# A minibinder against a Verrucomicrobiota SH3 domain-containing protein

A phenylalanine on a short helix stands out at this site, which also offers several tryptophans, a few charged loop residues and an open strand edge. The target is an SH3 domain-containing protein from Verrucomicrobiota, possibly just one domain of it, and the binder has 82 residues.

Target sequence: MKNRRYTANSDYTVVDRSPLQLVPGDVVTLGPEDQSWPGWVWVTSADRRGSYVPAEVIEARGEEGTAVVRQAFSARDLSVTRGESVEALREVRGWLWCRNAAGEEGWLPEFVLGAG

Starting binder: QLVRLTLRIEDLRAAGVDPDSIEWEPDDDDGVLRIEFPDGEEIVIRVVGEVEIDDDELTITMPSRALKRSVASLIAAIAAAR

Structure prediction before any mutation:
């Protein structure tokens, strides 16, 4: 088995969608938002879209409140319904990047996934 | 970037939760969700967002990744009852 397969134990629905997309070299602002997950930090792009990103995606600059993106990152979440099977492709501190049967990919929090 | 987490009342009941004991007390832009388990344990969750409870579902709508880890504890308790 190459990747872990999980069955969703809950409905997790993306309601309002404009996920942040980052590429290396982008400059972002570190936000005032409280961090909800260890190792995920709030950033805001130049077009004022924000999301939590893994801390290793960015490198803080010496300038007040800015950081440079070190690696590509998508903040897209994945919608699932209870009982749906997904494939987990990678994990970052409580969040799994998953792929559904339709080939769509995005983040799901580990607590909505059961052992497959 | 809002997400909606939906839990079925039937799953909460199977985990021993009396659905009538579930309380949502909003407080400004967040609130407190209280859930009593039959062994006297109470799970208290601060939710940054909205909570809705009806006969069929408990629904939590919140900013993506603004979830508290106490929500994870609730989900784990329900999963363990399966």
């Amino acid at each position: 088995m190459k990747n872990r397969r999980y069955t969703a134990n809950s409905d997790y629905t993306v309601v309002d969608r404009s996920p942040l997309q980052l590429v290396p070299g982008d400059v972002v602002t570190l936000g005032p938002e409280d961090q909800s997950w260890p190792g995920w930090v709030w950033v805001t792009s130049a077009d004022r879209r924000g999301s939590y990103v893994p801390a290793e995606v960015i490198e803080a600059r010496g300038e007040e409140g800015t950081a440079v993106v070190r690696q590509a990152f998508s903040a897209r979440d994945l919608s699932v319904t209870r009982g749906e099977s997904v494939e987990a492709l990678r994990e970052v501190r409580g969040w799994l990047w998953c792929r559904n049967a339709a080939g769509e990919e995005g983040w799901l929090p580990e607590f909505v996934l059961g052992a497959g | 970037q809002l997400v909606r987490l939906t839990l079925r009342i039937e799953d909460l009941r199977a985990a021993g939760v009396d659905p009538d004991s579930i309380e949502w007390e909003p407080d400004d832009d967040d609130g407190v969700l209280r859930i009593e388990f039959p062994d006297g344990e109470e799970i208290v969750i601060r939710v940054v967002g909205e909570v809705e409870i009806d006969d069929d579902e408990l629904t939590i709508t919140m900013p993506s990744r603004a979830l508290k880890r106490s929500v994870a504890s609730l989900i784990a308790a329900i999963a363990a009852a399966r």

All structures and effects here are computed from a model of the interface, and none is measured. Mutations always refer to the binder, and each variant is built on the current lead, the best design so far.

At the start, the binder's first strand pairs with target D11, T13 and V15. Binder R65 lies among the target's aromatic rings and forms a salt bridge with target D77, while the binder's second helix covers target F111.

## The paired strand and the loop before the second helix

With L2->R, E25->S, D27->E and R69->V, predicted affinity stays about that of the starting design. Binder R2 keeps the backbone pairing with target V15 but rests against target D16, where leucine lay on V15. Binder positions 25 and 27 make no steady contact before or after, and V69 gives up only a faint touch on target W37 and E110. Backbone pairing needs no particular side chain, which may explain the tolerance.

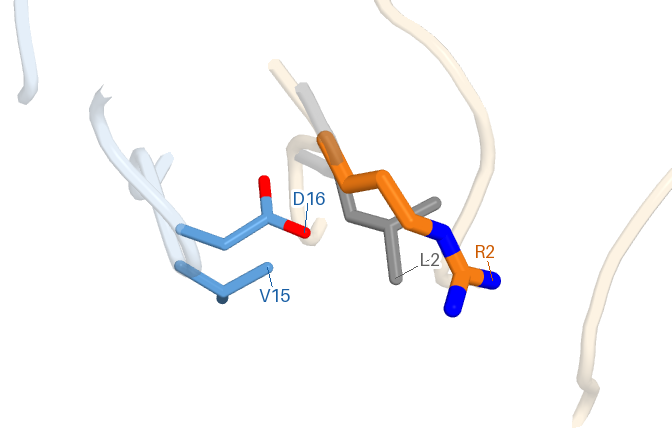
L2->R beside target V15 and D16, with the old side chain gray, the new one orange and target residues blue. Only one of the repeated predictions is pictured each time, with dashes for its possible hydrogen bonds; the text follows the consensus of the predictions, so the two can differ.

S64->N, A66->P, R69->Y and A72->Y together disfavor predicted binding. The model cannot place this variant with confidence, so its contacts are unknown. Binder S64 normally hydrogen-bonds to target D77 and A72 sits against target F111, while A66 and R69 only graze the target. A disturbed hydrogen bond or crowding by tyrosine is possible, but no mutation can be singled out.

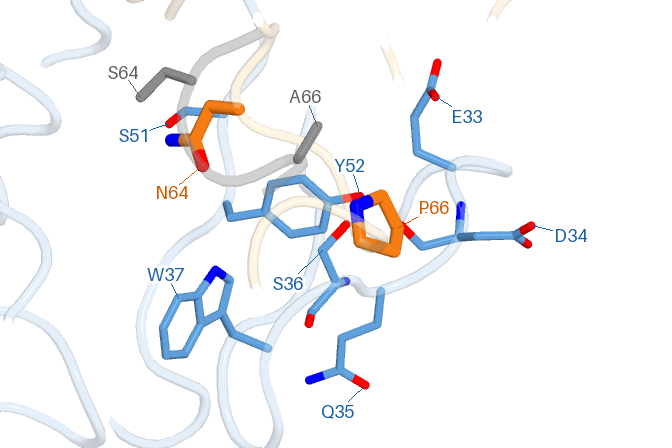
S64->N and A66->P near target S36, W37 and Y52, with the variant laid onto the earlier design's pose.

The binder bearing L2->R, R4->A, P63->R and A66->P is predicted to outperform the current lead, and replaces it. Binder R63 reaches target W42, which proline did not, and P66 settles against target W37 and Y52. Positions 2 and 4 stop leaning on target V15 but stay paired through the backbone. Binder Q1 gains hydrogen bonds to the backbone of target D16 and D77, and R65 to that of A75, while L67 loses its bond to W37. Arginine and proline both stack well on aromatic rings, a plausible source of the gain, though the mutations share the credit.

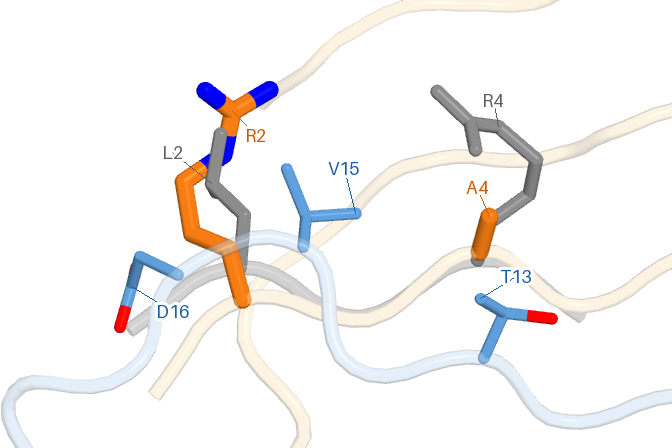
L2->R and R4->A along target T13, V15 and D16.

## The second helix and the chain ends

Under A72->V, predicted affinity hardly moves, and the lead keeps alanine. Both side chains touch target F111, and the other changes are shifts around binder Q1. This helix position seems to have room for a small branched side chain without profiting from it.

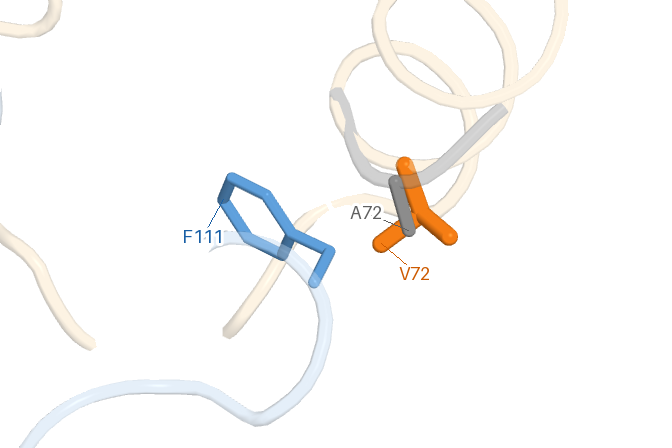
A72->V next to target F111.

With W24->H, L67->I, V71->A and R82->Q, binding is expected to fall sharply. Binder I67 keeps target W95 and F111 but leaves W37, the smaller A71 still touches F111, and R63 comes off target W42. Binder Q82 loses arginine's hydrogen bond to the backbone of target N9 and only brushes target R82. Position 24 has no steady target contact either way. Thinner packing over F111, or a binder fold weakened without its tryptophan, could be responsible.

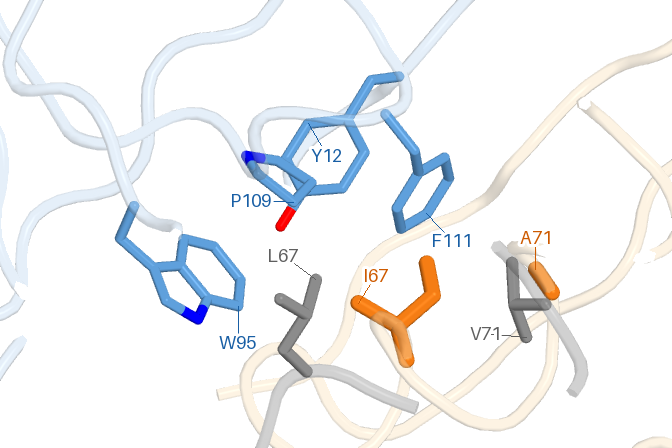
L67->I and V71->A near target W95, P109 and F111, with the old binder laid onto the new pose.

As for Q1->R, the binder is predicted to hold the target far more loosely, and no reliable pose emerges. In the lead, this terminal glutamine nestles against target V14, D16 and D77 and hydrogen-bonds to the backbone of both aspartates. The acids might seem to invite arginine, but the result suggests that a shorter, neutral side chain fits better.

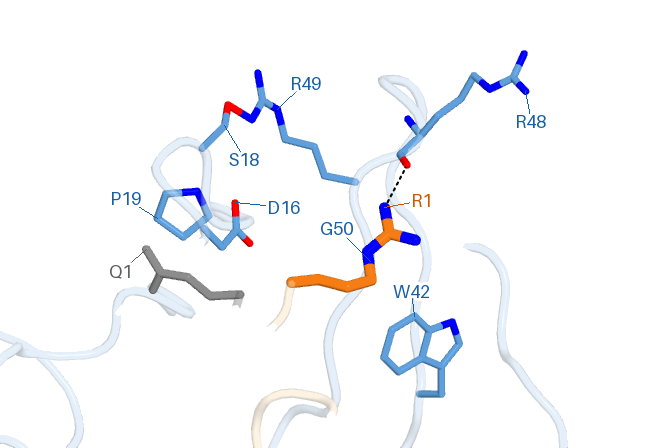
Q1->R near target D16, S18, P19 and W42.

## The aromatic patch and its neighbors

P66->I with R82->D leaves predicted affinity below the current lead's. Binder I66 keeps target Y52 but loses W37, although L67 regains its backbone hydrogen bond there. Binder D82 turns a like-charge encounter with target R82 into a salt bridge, giving up the bond to target N9. The better charge match evidently does not cover the losses, which may include proline's fit against the rings.

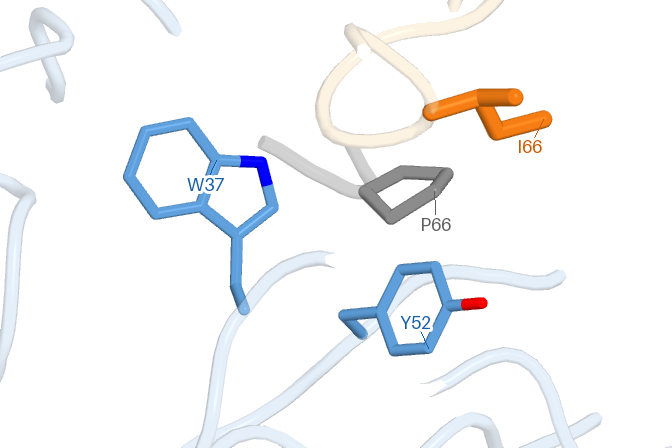
P66->I beside target W37 and Y52.

The combination D11->N, R63->Q, R65->A and A72->G weakens predicted binding, and the pose shifts. Binder N11 loses the salt bridge to target R82, Q63 leaves W42 and G72 leaves F111. Binder R65 had touched target W37, W40 and W95 while bonding to A75 and D77, whereas alanine meets only Y52. Binder P66 also slips off its rings. With so much removed, the cost cannot be divided among the mutations.

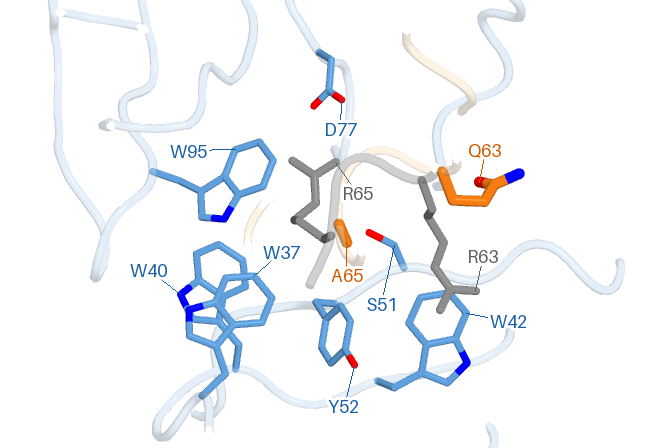
R65->A and R63->Q among target W37, W40, W42, Y52, D77 and W95.

The binder bearing A4->S underperforms the current lead in the prediction. Its backbone hydrogen bond with target T13 survives. Farther away, binder R8 loses contact with target R82, and binder R82 with target N9. The local contacts do not explain the cost of this added hydroxyl.

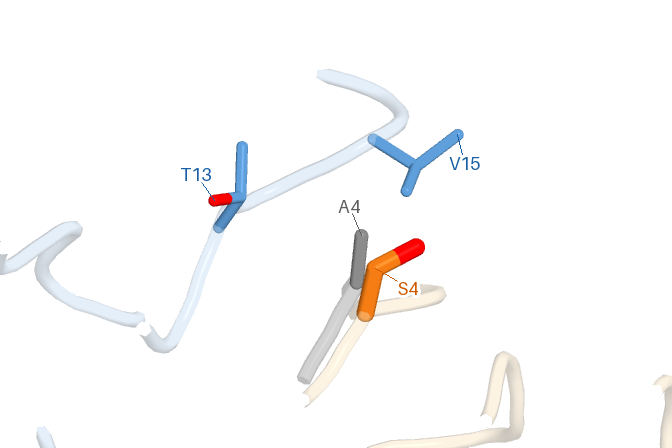
A4->S opposite target T13 and V15.

Under P66->A, predicted affinity moves downward. Proline lies against target W37 and Y52, while alanine only skims target S36. This single mutation shows that the proline contributes in the current lead, probably by fitting its ring against the aromatics and perhaps by stiffening the binder's loop.

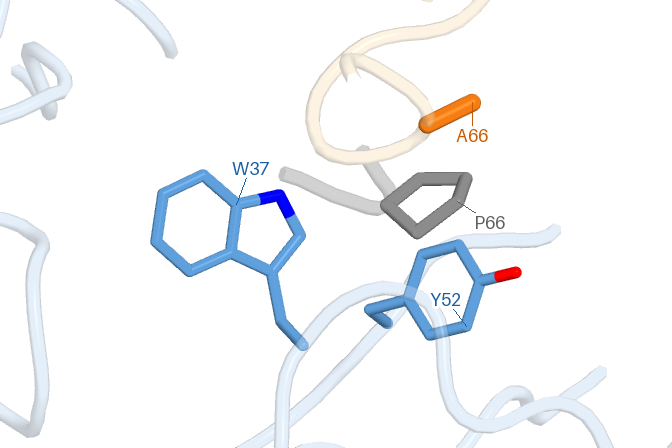
P66->A beside target W37 and Y52.

## Around target R82 and F111

With R8->E, R69->L, I75->L and R82->K, binding is expected to stay about level, so the lead stands. Binder E8 replaces a like-charge contact with a salt bridge to target R82, L69 picks up target W37, and L75 stays on F111. However, K82 has no steady contact, binder R65 loses its bond to target A75, and A72 leaves F111. Gains and losses may cancel, and a new salt bridge again brings no net improvement.

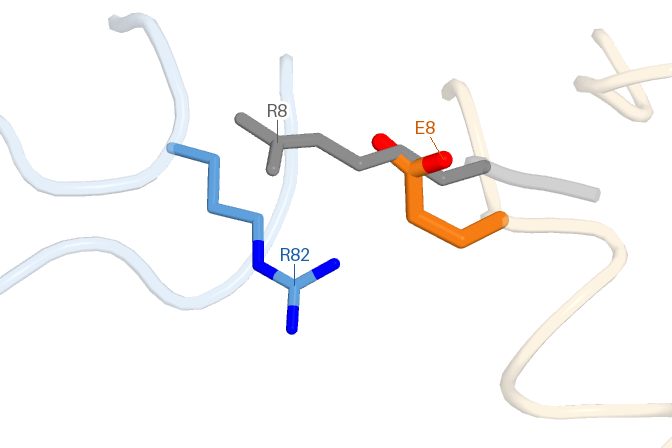
R8->E facing target R82.

As for L67->I with R82->Q, the binder is predicted to grip more tightly and becomes the current lead. Binder I67 keeps target W95 and F111 and lets go of W37. Binder Q82 now hydrogen-bonds to target R82, plausibly relieving the repulsion between arginines, though neither mutation is tested alone. Both also appear in the much poorer variant with W24->H and V71->A, so that loss probably traces to one or both of those other mutations.

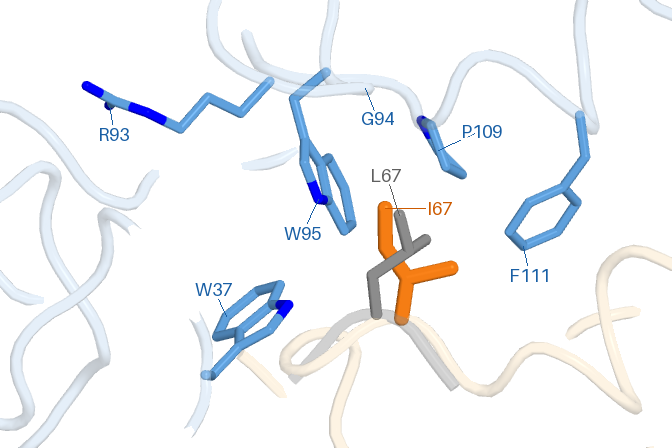
L67->I near target W37, W95, P109 and F111.

A76->R raises predicted affinity and is carried into the lead. Alanine at this position on the second helix makes no steady contact, whereas arginine reaches target F111, with no other contact changing. Its long side chain likely covers more of the ring while leaving the charge near solvent.

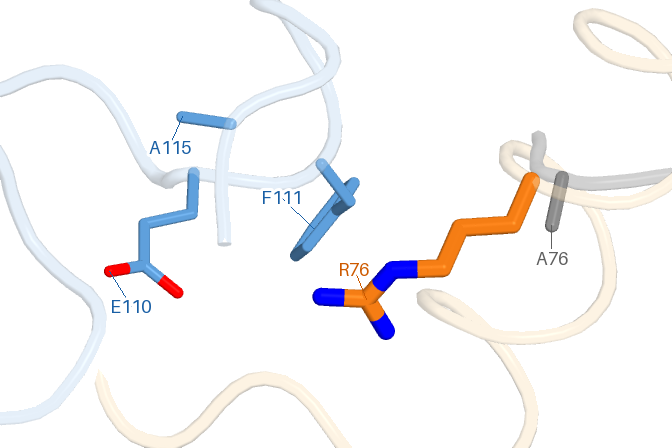
A76->R near target E110, F111 and A115.

## The first strand and the tryptophan cluster

V3->T, A4->P, L7->W and A72->M together strongly disfavor predicted binding, and the model finds no dependable pose. In the lead, binder V3 rests on target Y12, A4 pairs with T13, L7 grazes S10 and A72 touches F111. Proline has no backbone amide hydrogen and could disrupt the strand pairing, though the bulkier tryptophan and methionine may also interfere.

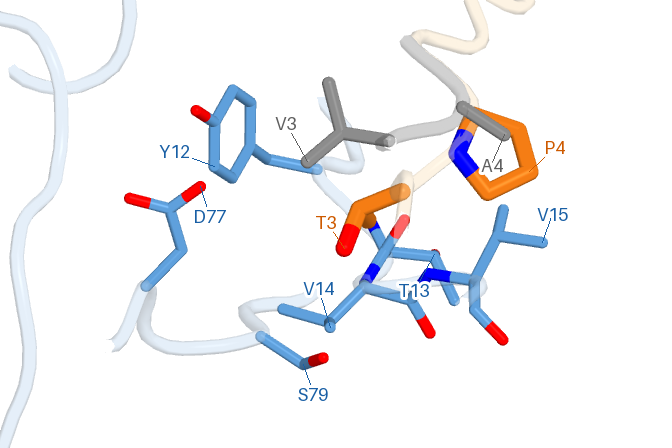
V3->T and A4->P along target Y12, T13, V14 and V15, with the variant laid onto the earlier design's pose.

The binder bearing A4->G, L5->Y, R63->I and R65->M is predicted to fall far short of the current lead. Binder G4 still pairs with target T13, and Y5 presses on Y12 and F111, which leucine only brushed, but binder T6 loses its pairing with target D11. Binder I63 scarcely reaches W42, and M65 touches only Y52, without arginine's tryptophan contacts or bonds to A75 and D77. Added hydrophobic contact apparently cannot make up for these losses.

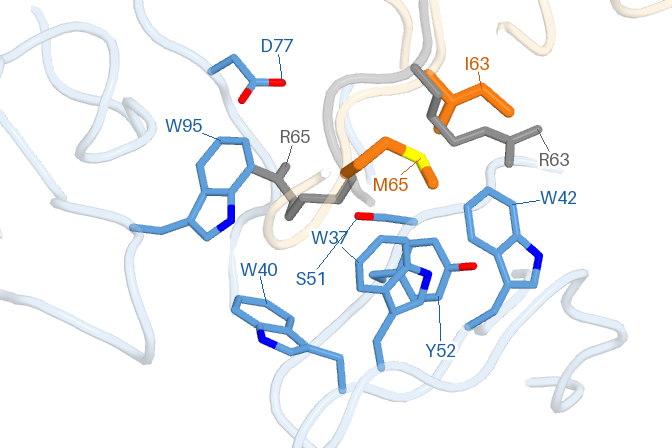
R65->M and R63->I among target W37, W40, W42, Y52, D77 and W95.

Under L5->K and R65->L, predicted affinity drops steeply and the pose becomes uncertain. Leucine at binder position 65 cannot form the salt bridge with target D77, and lysine at position 5 brings a charge where leucine lay near target Y12, F111 and V112. Either could account for the drop.

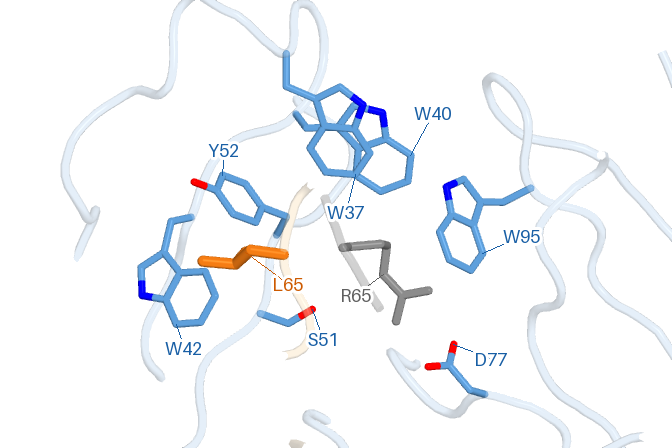
R65->L near target W37, W40, D77 and W95, with the variant laid onto the earlier design's pose.

## What this target wants

The best design carries L2->R, R4->A, P63->R, A66->P, L67->I, A76->R and R82->Q. It has a confidently modelled interface and is predicted to bind far better than the starting design.

Final binder: QRVALTLRIEDLRAAGVDPDSIEWEPDDDDGVLRIEFPDGEEIVIRVVGEVEIDDDELTITMRSRPIKRSVASLIRAIAAAQ

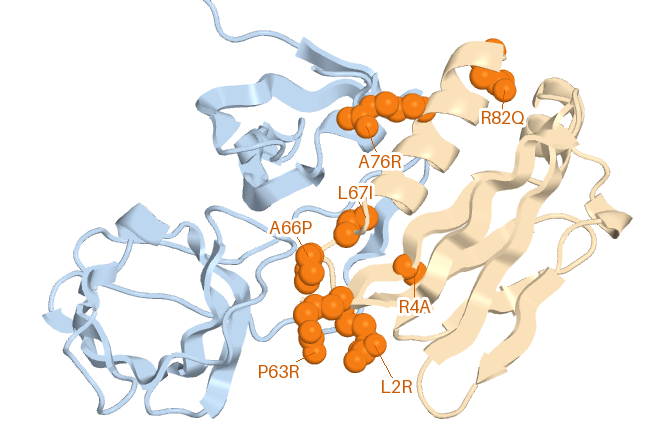
The final complex, with the target pale blue, the binder pale orange and side chains that differ from the start shown as orange spheres.

The predictions favor a binder strand paired with target D11, T13 and V15, with glutamine rather than arginine at binder position 1 and alanine rather than serine at 4. Proline in this strand is best avoided.

At the aromatic patch, they favor binder P66 against target W37 and Y52, R63 on W42, and R65 among the tryptophans, where it pairs with target D77 alongside binder S64. Every variant that replaces R65 fares worse, although each carries other mutations too.

Over target F111, they favor nonpolar side chains at binder positions 67 and 75, alanine or valine at 72, and the reach of arginine at 76. Shrinking binder V71 or replacing W24 is suspect. Near target R82, the preferred design keeps binder D11 and places neutral glutamine at 82, while variants that add salt bridges there show no predicted advantage.